The target was an HxlR-family transcriptional regulator from Trichococcus, modelled with this sequence: MIQYQEKEFYNTKDLALSVVGGRWKIAIIWSLLHNGTLRLSEFNKILPDINQRMLIRQLRELERDLIIARTVYPVVPPKVEYHLTDIGKELAPVVQSICDWGDQYLKVITEE

The starting design was a three-helix minibinder of 63 residues: SKEEEMEKALEELKELAKEIAEAGEDLDEAIERIKKALAGYDVKEYADDMVAYALVLIDILQQ

Modelled complex:
């Protein structure tokens, strides 16, 4: 058993799925991989179907799990940007593989 | 001026962040209070950035 963030995980695969799983986390990570940094308002433009409260929750969970971080700039008006951490950037091939498989899977299910 | 209104809004958010952090309000309550406070100012163009900023302040104060 692996213990992390008041949760128990059977193995590292279970842990990994808990970190990247769910409806929005892969999409958020993908957006950061391709844009570098994003502000909260910029996420809303890229992912228009997520409401802001849910987006903030997803971002907070990804930050808690050390996948992303925030940078606050000392300017007025305030500027807060999100970016992938080093371990978060290591998800690039994982996210790409999920997307590639999804594209192929879509062809299979729509050919019939 | 817009700059003065922005500074007033930021000062209110700083005070609000202290209240939220001290009270231990959950994320949904925090977001609702922040957005309600910002609605009183003409800062619509920057509202999302200001929400993000206020949440940073709350997290810092809770450390």
């Amino acid at each position: 058993m692996i213990q992390y963030q008041e949760k128990e995980f059977y193995n590292t695969k279970d842990l990994a799925l808990s970190v990247v799983g769910g409806r929005w986390k892969i999409a958020i990570i993908w957006s950061l991989l391709h844009n570098g940094t994003l502000r909260l308002s910029e996420f809303n433009k890229i992912l228009p179907d997520i409401n802001q409260r849910m987006l903030i929750r997803q971002l907070r969970e990804l930050e808690r799990d050390l996948i992303i971080a925030r940078t606050v700039y000392p300017v007025v008006p305030p500027k807060v940007e999100y970016h992938l951490t080093d371990i978060g950037k290591e998800l690039a091939p994982v996210v790409q593989s999920i997307c590639d498989w999804g594209d192929q899977y879509l062809k299979v299910i729509t050919e019939e | 001026s817009k700059e003065e209104e922005m500074e007033k809004a930021l000062e209110e958010l700083k005070e609000l962040a202290k209240e939220i952090a001290e009270a231990g309000e959950d994320l949904d309550e925090a977001i609702e209070r922040i957005k309600k406070a910002l609605a009183g100012y003409d800062v619509k163009e920057y509202a999302d950035d200001m929400v993000a900023y206020a949440l940073v302040l709350i997290d810092i104060l809770q450390q």

The site on the target combined an arginine-rich helix (Gln52, Arg53, Ile56, Arg57, Arg60), strands bearing Arg70, Val72 and Val80, a nonpolar loop (Val76, Pro77, Pro78), and a patch around Arg39, Leu40 and Ser41. Every structure and binding outcome described here came from computational prediction rather than measurement.

The first mutant, A52G+D59S, replaced binder Ala52, which rested on target Val80, and binder Asp59, which formed salt bridges with target Arg60 and Arg70. Computed binding went down sharply, and the binder could not be placed reliably. Lost charge pairing or a helix loosened by glycine may have been responsible.

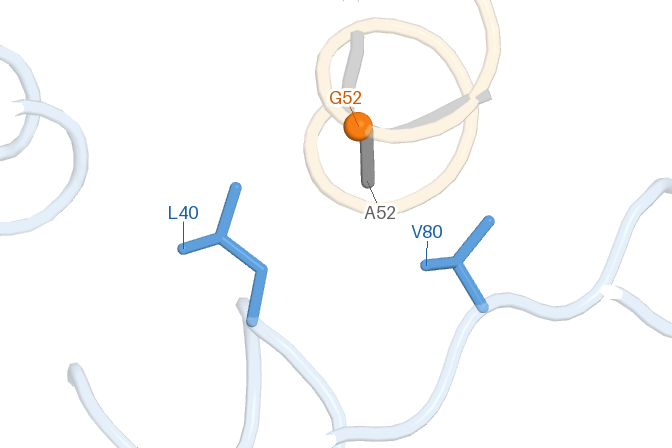
A52G is shown near target Leu40 and Val80, with the old side chain gray, the new one orange and target residues blue. Each close-up shows one of several predicted models, with close polar atoms joined by dashes; the description keeps to bonds found in a majority of the models.

In K36E+V56T, binder Lys36 had no lasting contact, while Val56 lay against target Arg70, Val72 and Val80. Computed binding was essentially unchanged. Threonine, similar in shape to valine, lost target Val80 but hydrogen-bonded to Arg70, perhaps an even trade. The starting design remained the running best.

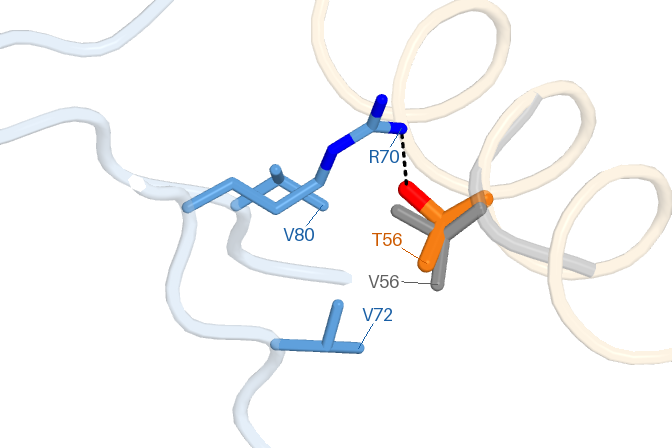
V56T is shown with target Arg70, Val72 and Val80.

I31V+A52S altered an isoleucine touching target Arg53 and Ile56 and the alanine on target Val80. A large fall in computed binding followed. The shorter valine reached only Ile56; serine still met Val80, but binder Val56 no longer did. Thinner packing or a hydroxyl in nonpolar surroundings could have contributed.

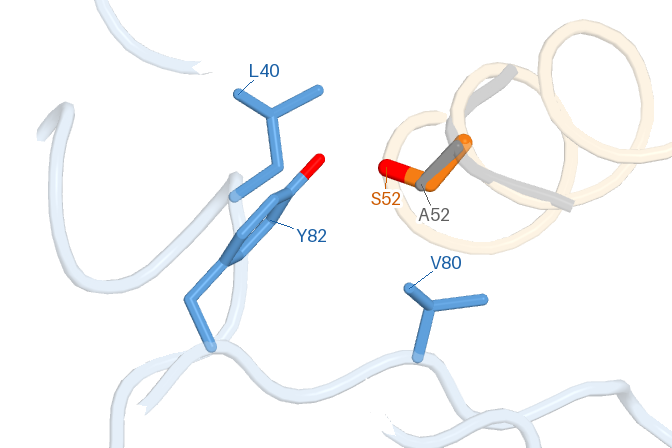
A52S is shown with target Leu40, Val80 and Tyr82.

L27A+Y53S replaced a leucine spanning target Ile56, Arg57 and Arg60 and a tyrosine covering target Val72 and Pro78. Computed binding went down. Of those partners, alanine kept only Arg60 and serine only Pro78, suggesting that the smaller side chains covered too little surface.

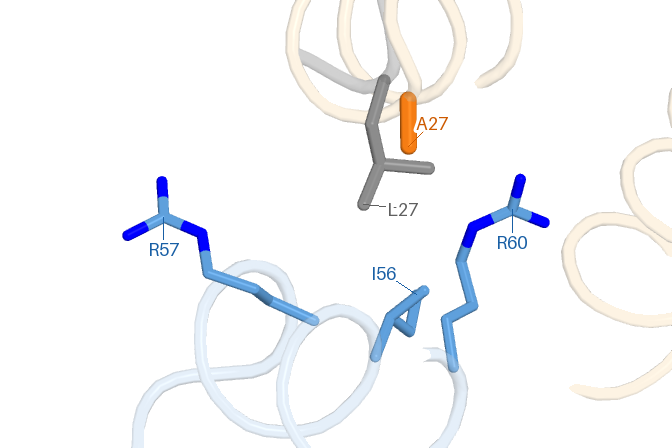
L27A is shown with target Ile56, Arg57 and Arg60.

V56A+I60K changed the valine against target Arg70, Val72 and Val80, along with an isoleucine lacking a steady partner. Computed binding went up, and this mutant became the running best. Alanine touched only target Arg70 and lysine made no stable contact, so the contacts did not explain the gain.

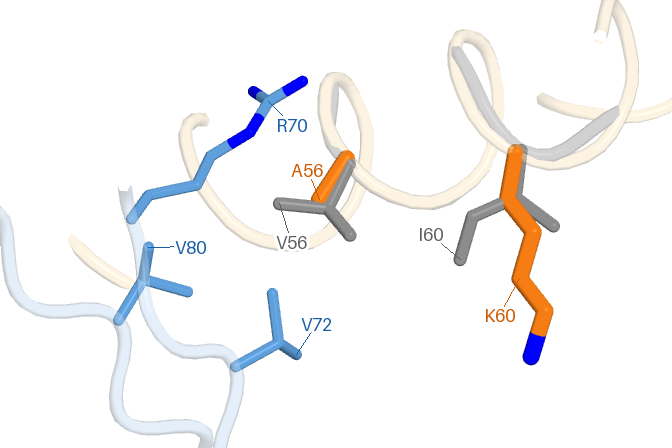
V56A+I60K is shown with target Arg70, Val72 and Val80.

In E32D+D48A, binder Glu32 had no regular partner, whereas Asp48 touched target Leu40 and Ser41 and hydrogen-bonded to target Gln52. Computed binding rose, and both replacements were carried forward. Binder Asp32 paired with target Arg53, the alanine kept the packing without the hydrogen bond, and binder Asp49 gained a hydrogen bond to target Ser41. Either new polar contact may have helped.

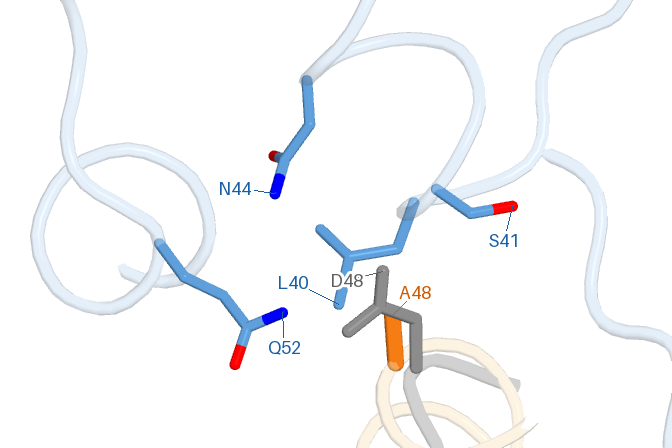
D48A is shown with target Leu40, Ser41, Asn44 and Gln52.

D32E+A39K+A48S+L57I changed the aspartate paired with target Arg53, the alanine on target Leu40 and Ser41, and two residues without lasting contacts. Relative to the running best, computed binding went down. Glutamate preserved the salt bridge and serine bonded to target Gln52, but two hydrogen bonds disappeared, possibly accounting for the decline: binder Asp28's backbone bond with target Arg53, and binder Asp49's bond with target Ser41.

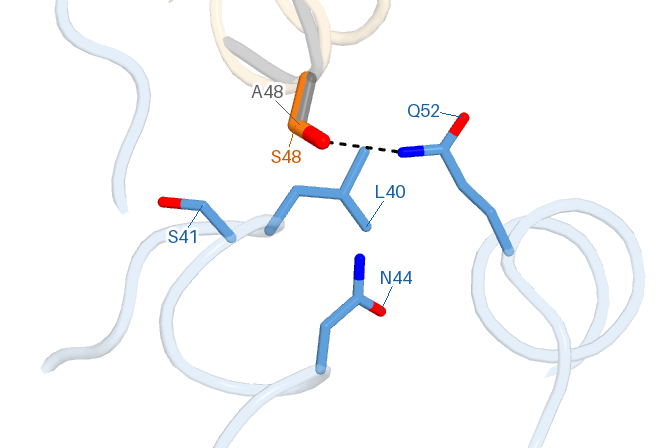
A48S is shown with target Leu40, Ser41, Asn44 and Gln52.

L27K+D32A+Y46F+L55V replaced the leucine across target Ile56, Arg57 and Arg60, plus the respective partners of target Arg53, Pro77 and Ile56. Computed binding dropped steeply. Phenylalanine and valine maintained their packing, but lysine brought a positive charge beside target Arg60, and target Arg53 lost its salt bridges to binder positions 28 and 32. Poorer charge complementarity was the likely cause.

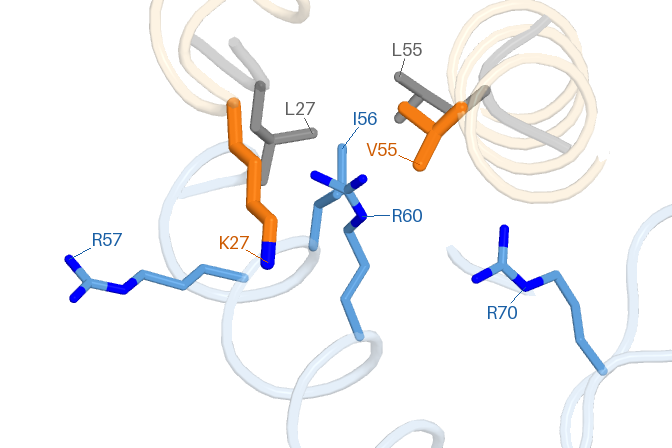
L27K+L55V is shown with target Ile56, Arg57, Arg60 and Arg70.

K35R+A39E+A48D+A56V altered a lysine hydrogen-bonded to target Gln52 and an alanine without steady contacts, and reverted the alanines that lay on target Leu40 and Ser41 and grazed target Arg70 and Val72. Computed binding declined. Arginine and aspartate both bonded to Gln52, and valine regained its strand contacts. These may have been outweighed by binder Asp49 losing a hydrogen bond to target Ser41 and binder Ala52 leaving target Leu40.

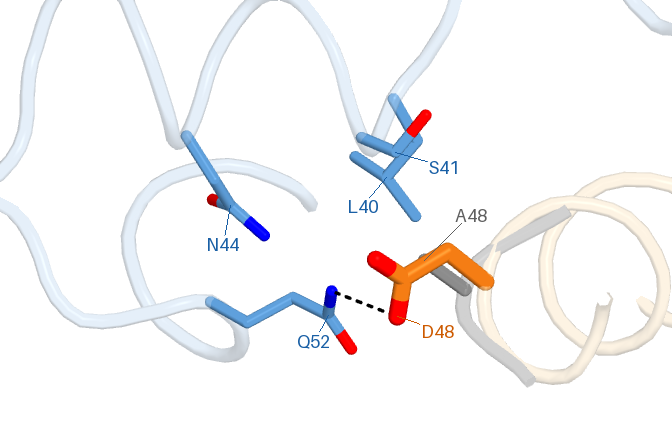
A48D is shown with target Leu40, Ser41, Asn44 and Gln52.

D32Y+D59S exchanged two aspartates, one paired with target Arg53 and the other with target Arg60 and Arg70. This sent computed binding down. Tyrosine found no stable partner and serine offered only a hydrogen bond to Arg70, consistent with these arginines preferring acidic partners.

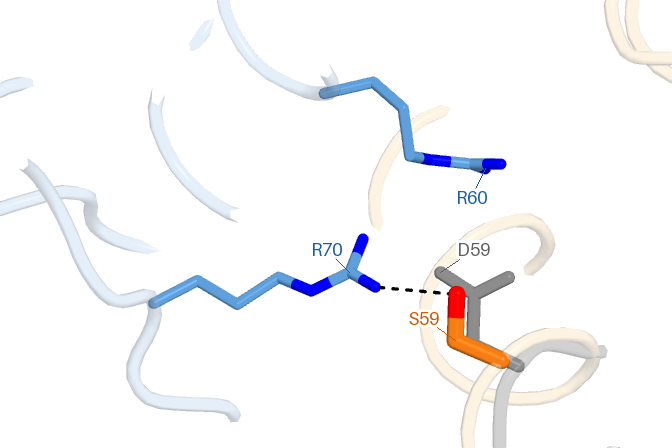
D59S is shown with target Arg60 and Arg70.

In M6W+D28W, the original methionine touched target Pro77, and the aspartate bridged target Arg53 and Arg57. Computed binding fell. Binder Trp6 reached target Val76 as well as Pro77, while binder Trp28 merely lay against target Arg53. The added nonpolar contact probably could not repay the lost salt bridges.

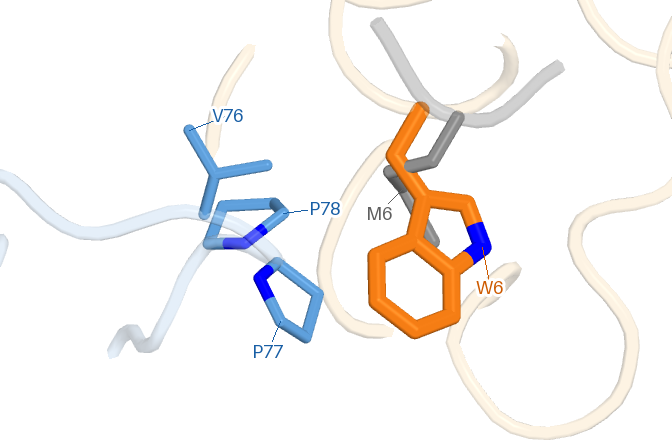
M6W is shown with target Val76, Pro77 and Pro78.

L10M+K35L replaced a leucine on target Val76 and Pro78 and the lysine bonded to target Gln52. Computed binding held about level, and the running best stood. Methionine kept both loop contacts, while the new leucine only brushed target Arg53, suggesting that the bond to Gln52 was dispensable.

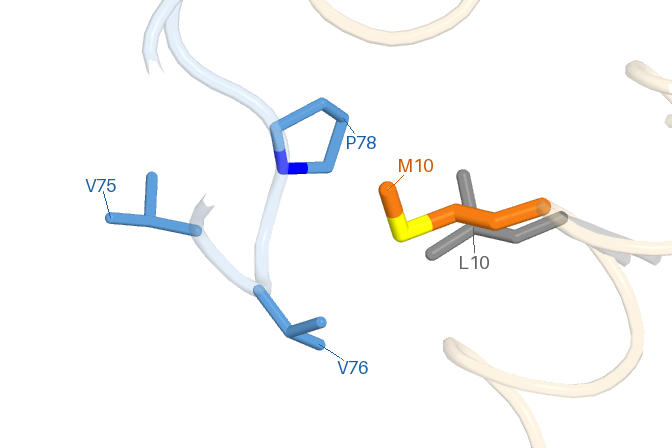
L10M is shown with target Val75, Val76 and Pro78.

D28E+I31F+K35L+M50Y changed three residues facing target Gln52, Arg53, Ile56 and Arg57, and a methionine on target Pro78. Computed binding went down. Glutamate kept the salt bridges, phenylalanine kept its packing and tyrosine added target Pro77. However, hydrogen bonds with target Ser41, Gln52 and Arg53 were lost, as was some packing by binder Leu10 and Leu27, so the larger residues may have shifted the fit.

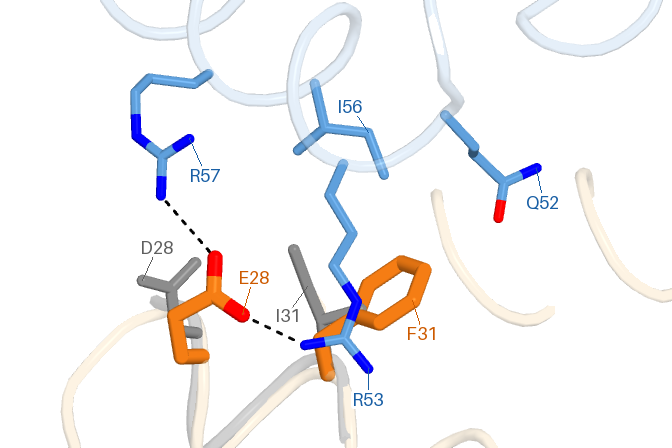
D28E+I31F is shown with target Gln52, Arg53, Ile56 and Arg57.

M6Q+D28V+Y46K+A56K replaced both partners of target Pro77, the aspartate bridging target Arg53 and Arg57, and the alanine near target Arg70 and Val72. Computed binding fell heavily, leaving no trustworthy pose from which to read contacts. Removing an acid and adding lysines plausibly clashed with the positively charged site.

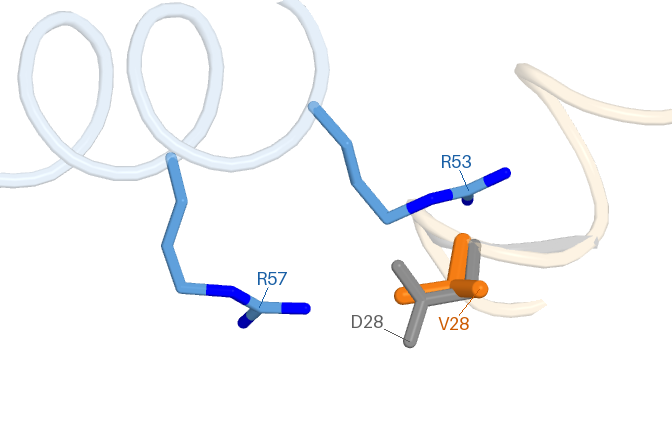
D28V, laid onto the earlier design's pose, is shown with target Arg53 and Arg57.

L27W+A56Q changed the leucine on target Ile56, Arg57 and Arg60 and the alanine skimming target Arg70 and Val72. The result was a large drop in computed binding. Tryptophan lost Arg57, while glutamine pressed against both strand residues. Either position may have had little room for extra bulk.

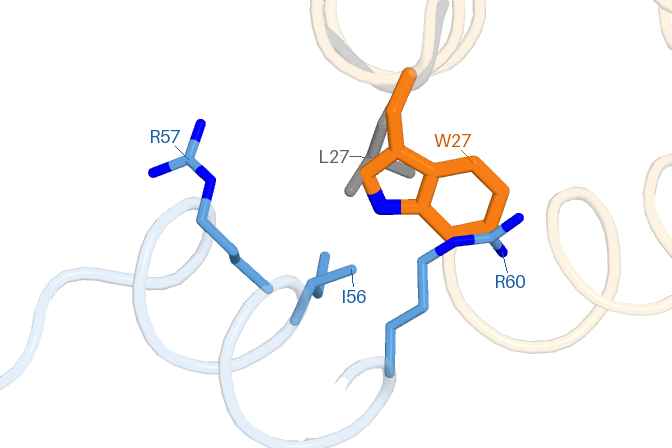
L27W is shown with target Ile56, Arg57 and Arg60.

L27F+Y46P altered the same leucine and the tyrosine on target Pro77. Computed binding decreased. Phenylalanine retained the leucine's partners, but proline made no lasting contact. The loss of loop packing, or proline's constraint on the helix backbone, offered a possible explanation.

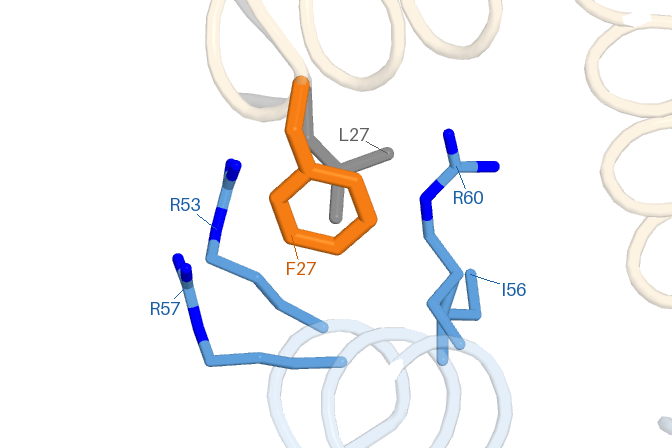
L27F is shown with target Arg53, Ile56, Arg57 and Arg60.

Among the binder residues replaced in E3R+E7L+L10I+A37V, only Leu10 had steady contacts, with target Val76 and Pro78. Computed binding went up, making this mutant the running best. Isoleucine kept both contacts, the new leucine settled on Val76, arginine grazed it, and valine had no regular partner. Fuller coverage of the nonpolar loop was a plausible reason, although no replacement was tested alone.

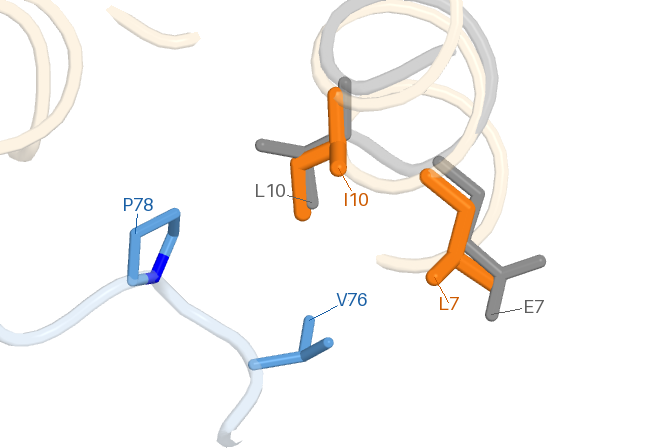
E7L+L10I is shown with target Val76 and Pro78.

K35Y+V51T+A52V+D59Q changed the lysine bonded to target Gln52, a valine brushing target Gln52 and Ile56, the alanine on target Leu40 and Val80, and the aspartate bridging target Arg60 and Arg70. Computed binding moved down. Tyrosine kept the hydrogen bond and threonine still brushed Ile56, but the new valine lost Leu40, and glutamine met the arginines without salt bridges. Either loss could have mattered.

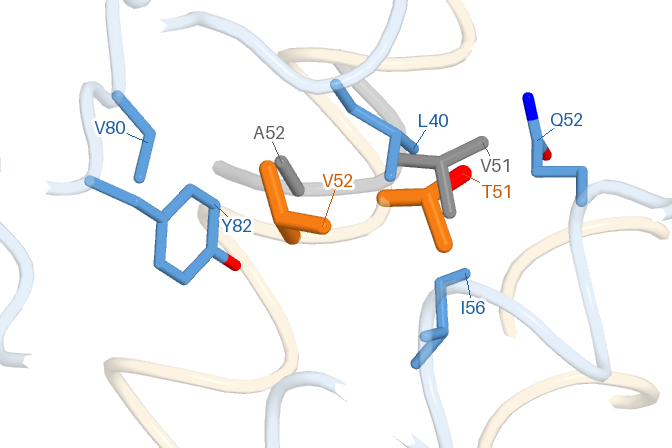
V51T+A52V is shown with target Leu40, Gln52, Ile56, Val80 and Tyr82.

The overall best design carried E3R+E7L+L10I+E32D+A37V+D48A+V56A+I60K, and had a confidently predicted interface and computed binding far above that of the start. Its sequence was: SKREEMLKAIEELKELAKEIAEAGEDLDEAIDRIKKVLAGYDVKEYAADMVAYALALIDKLQQ

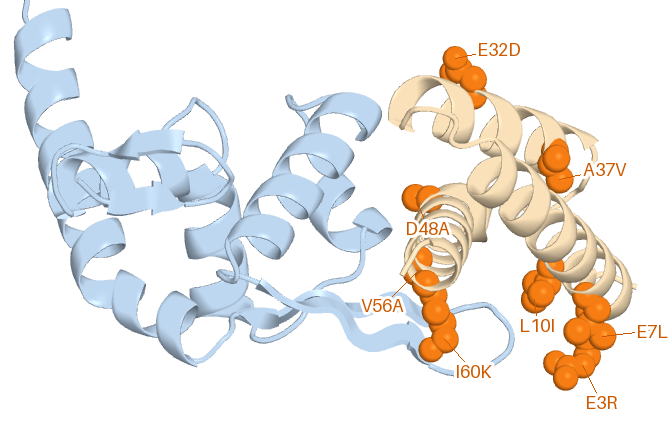
The final complex is shown with the target pale blue, the binder pale orange and side chains that differ from the start as orange spheres.

Because replacements always came in groups, preferences at single positions remained inferences. The predictions favored aspartates at binder positions 28, 32 and 59, facing target Arg53, Arg57, Arg60 and Arg70, and retained binder Asp49 against target Arg39 and Ser41. They favored medium-sized aliphatic residues around target Ile56, supplied by binder Leu27, Ile31 and Leu55. The target's nonpolar loop was best covered by the hydrophobic surfaces of binder Met6, Leu7, Ile10, Tyr46, Met50 and Tyr53, while small alanines suited binder positions 48, 52 and 56. Hydrogen bonding to target Gln52 appeared optional. The predictions disfavored mutants that neutralized the arginine-facing aspartates, put lysine at binder position 27 or 56, shrank or enlarged binder Leu27, or replaced binder Ala48 or Ala52.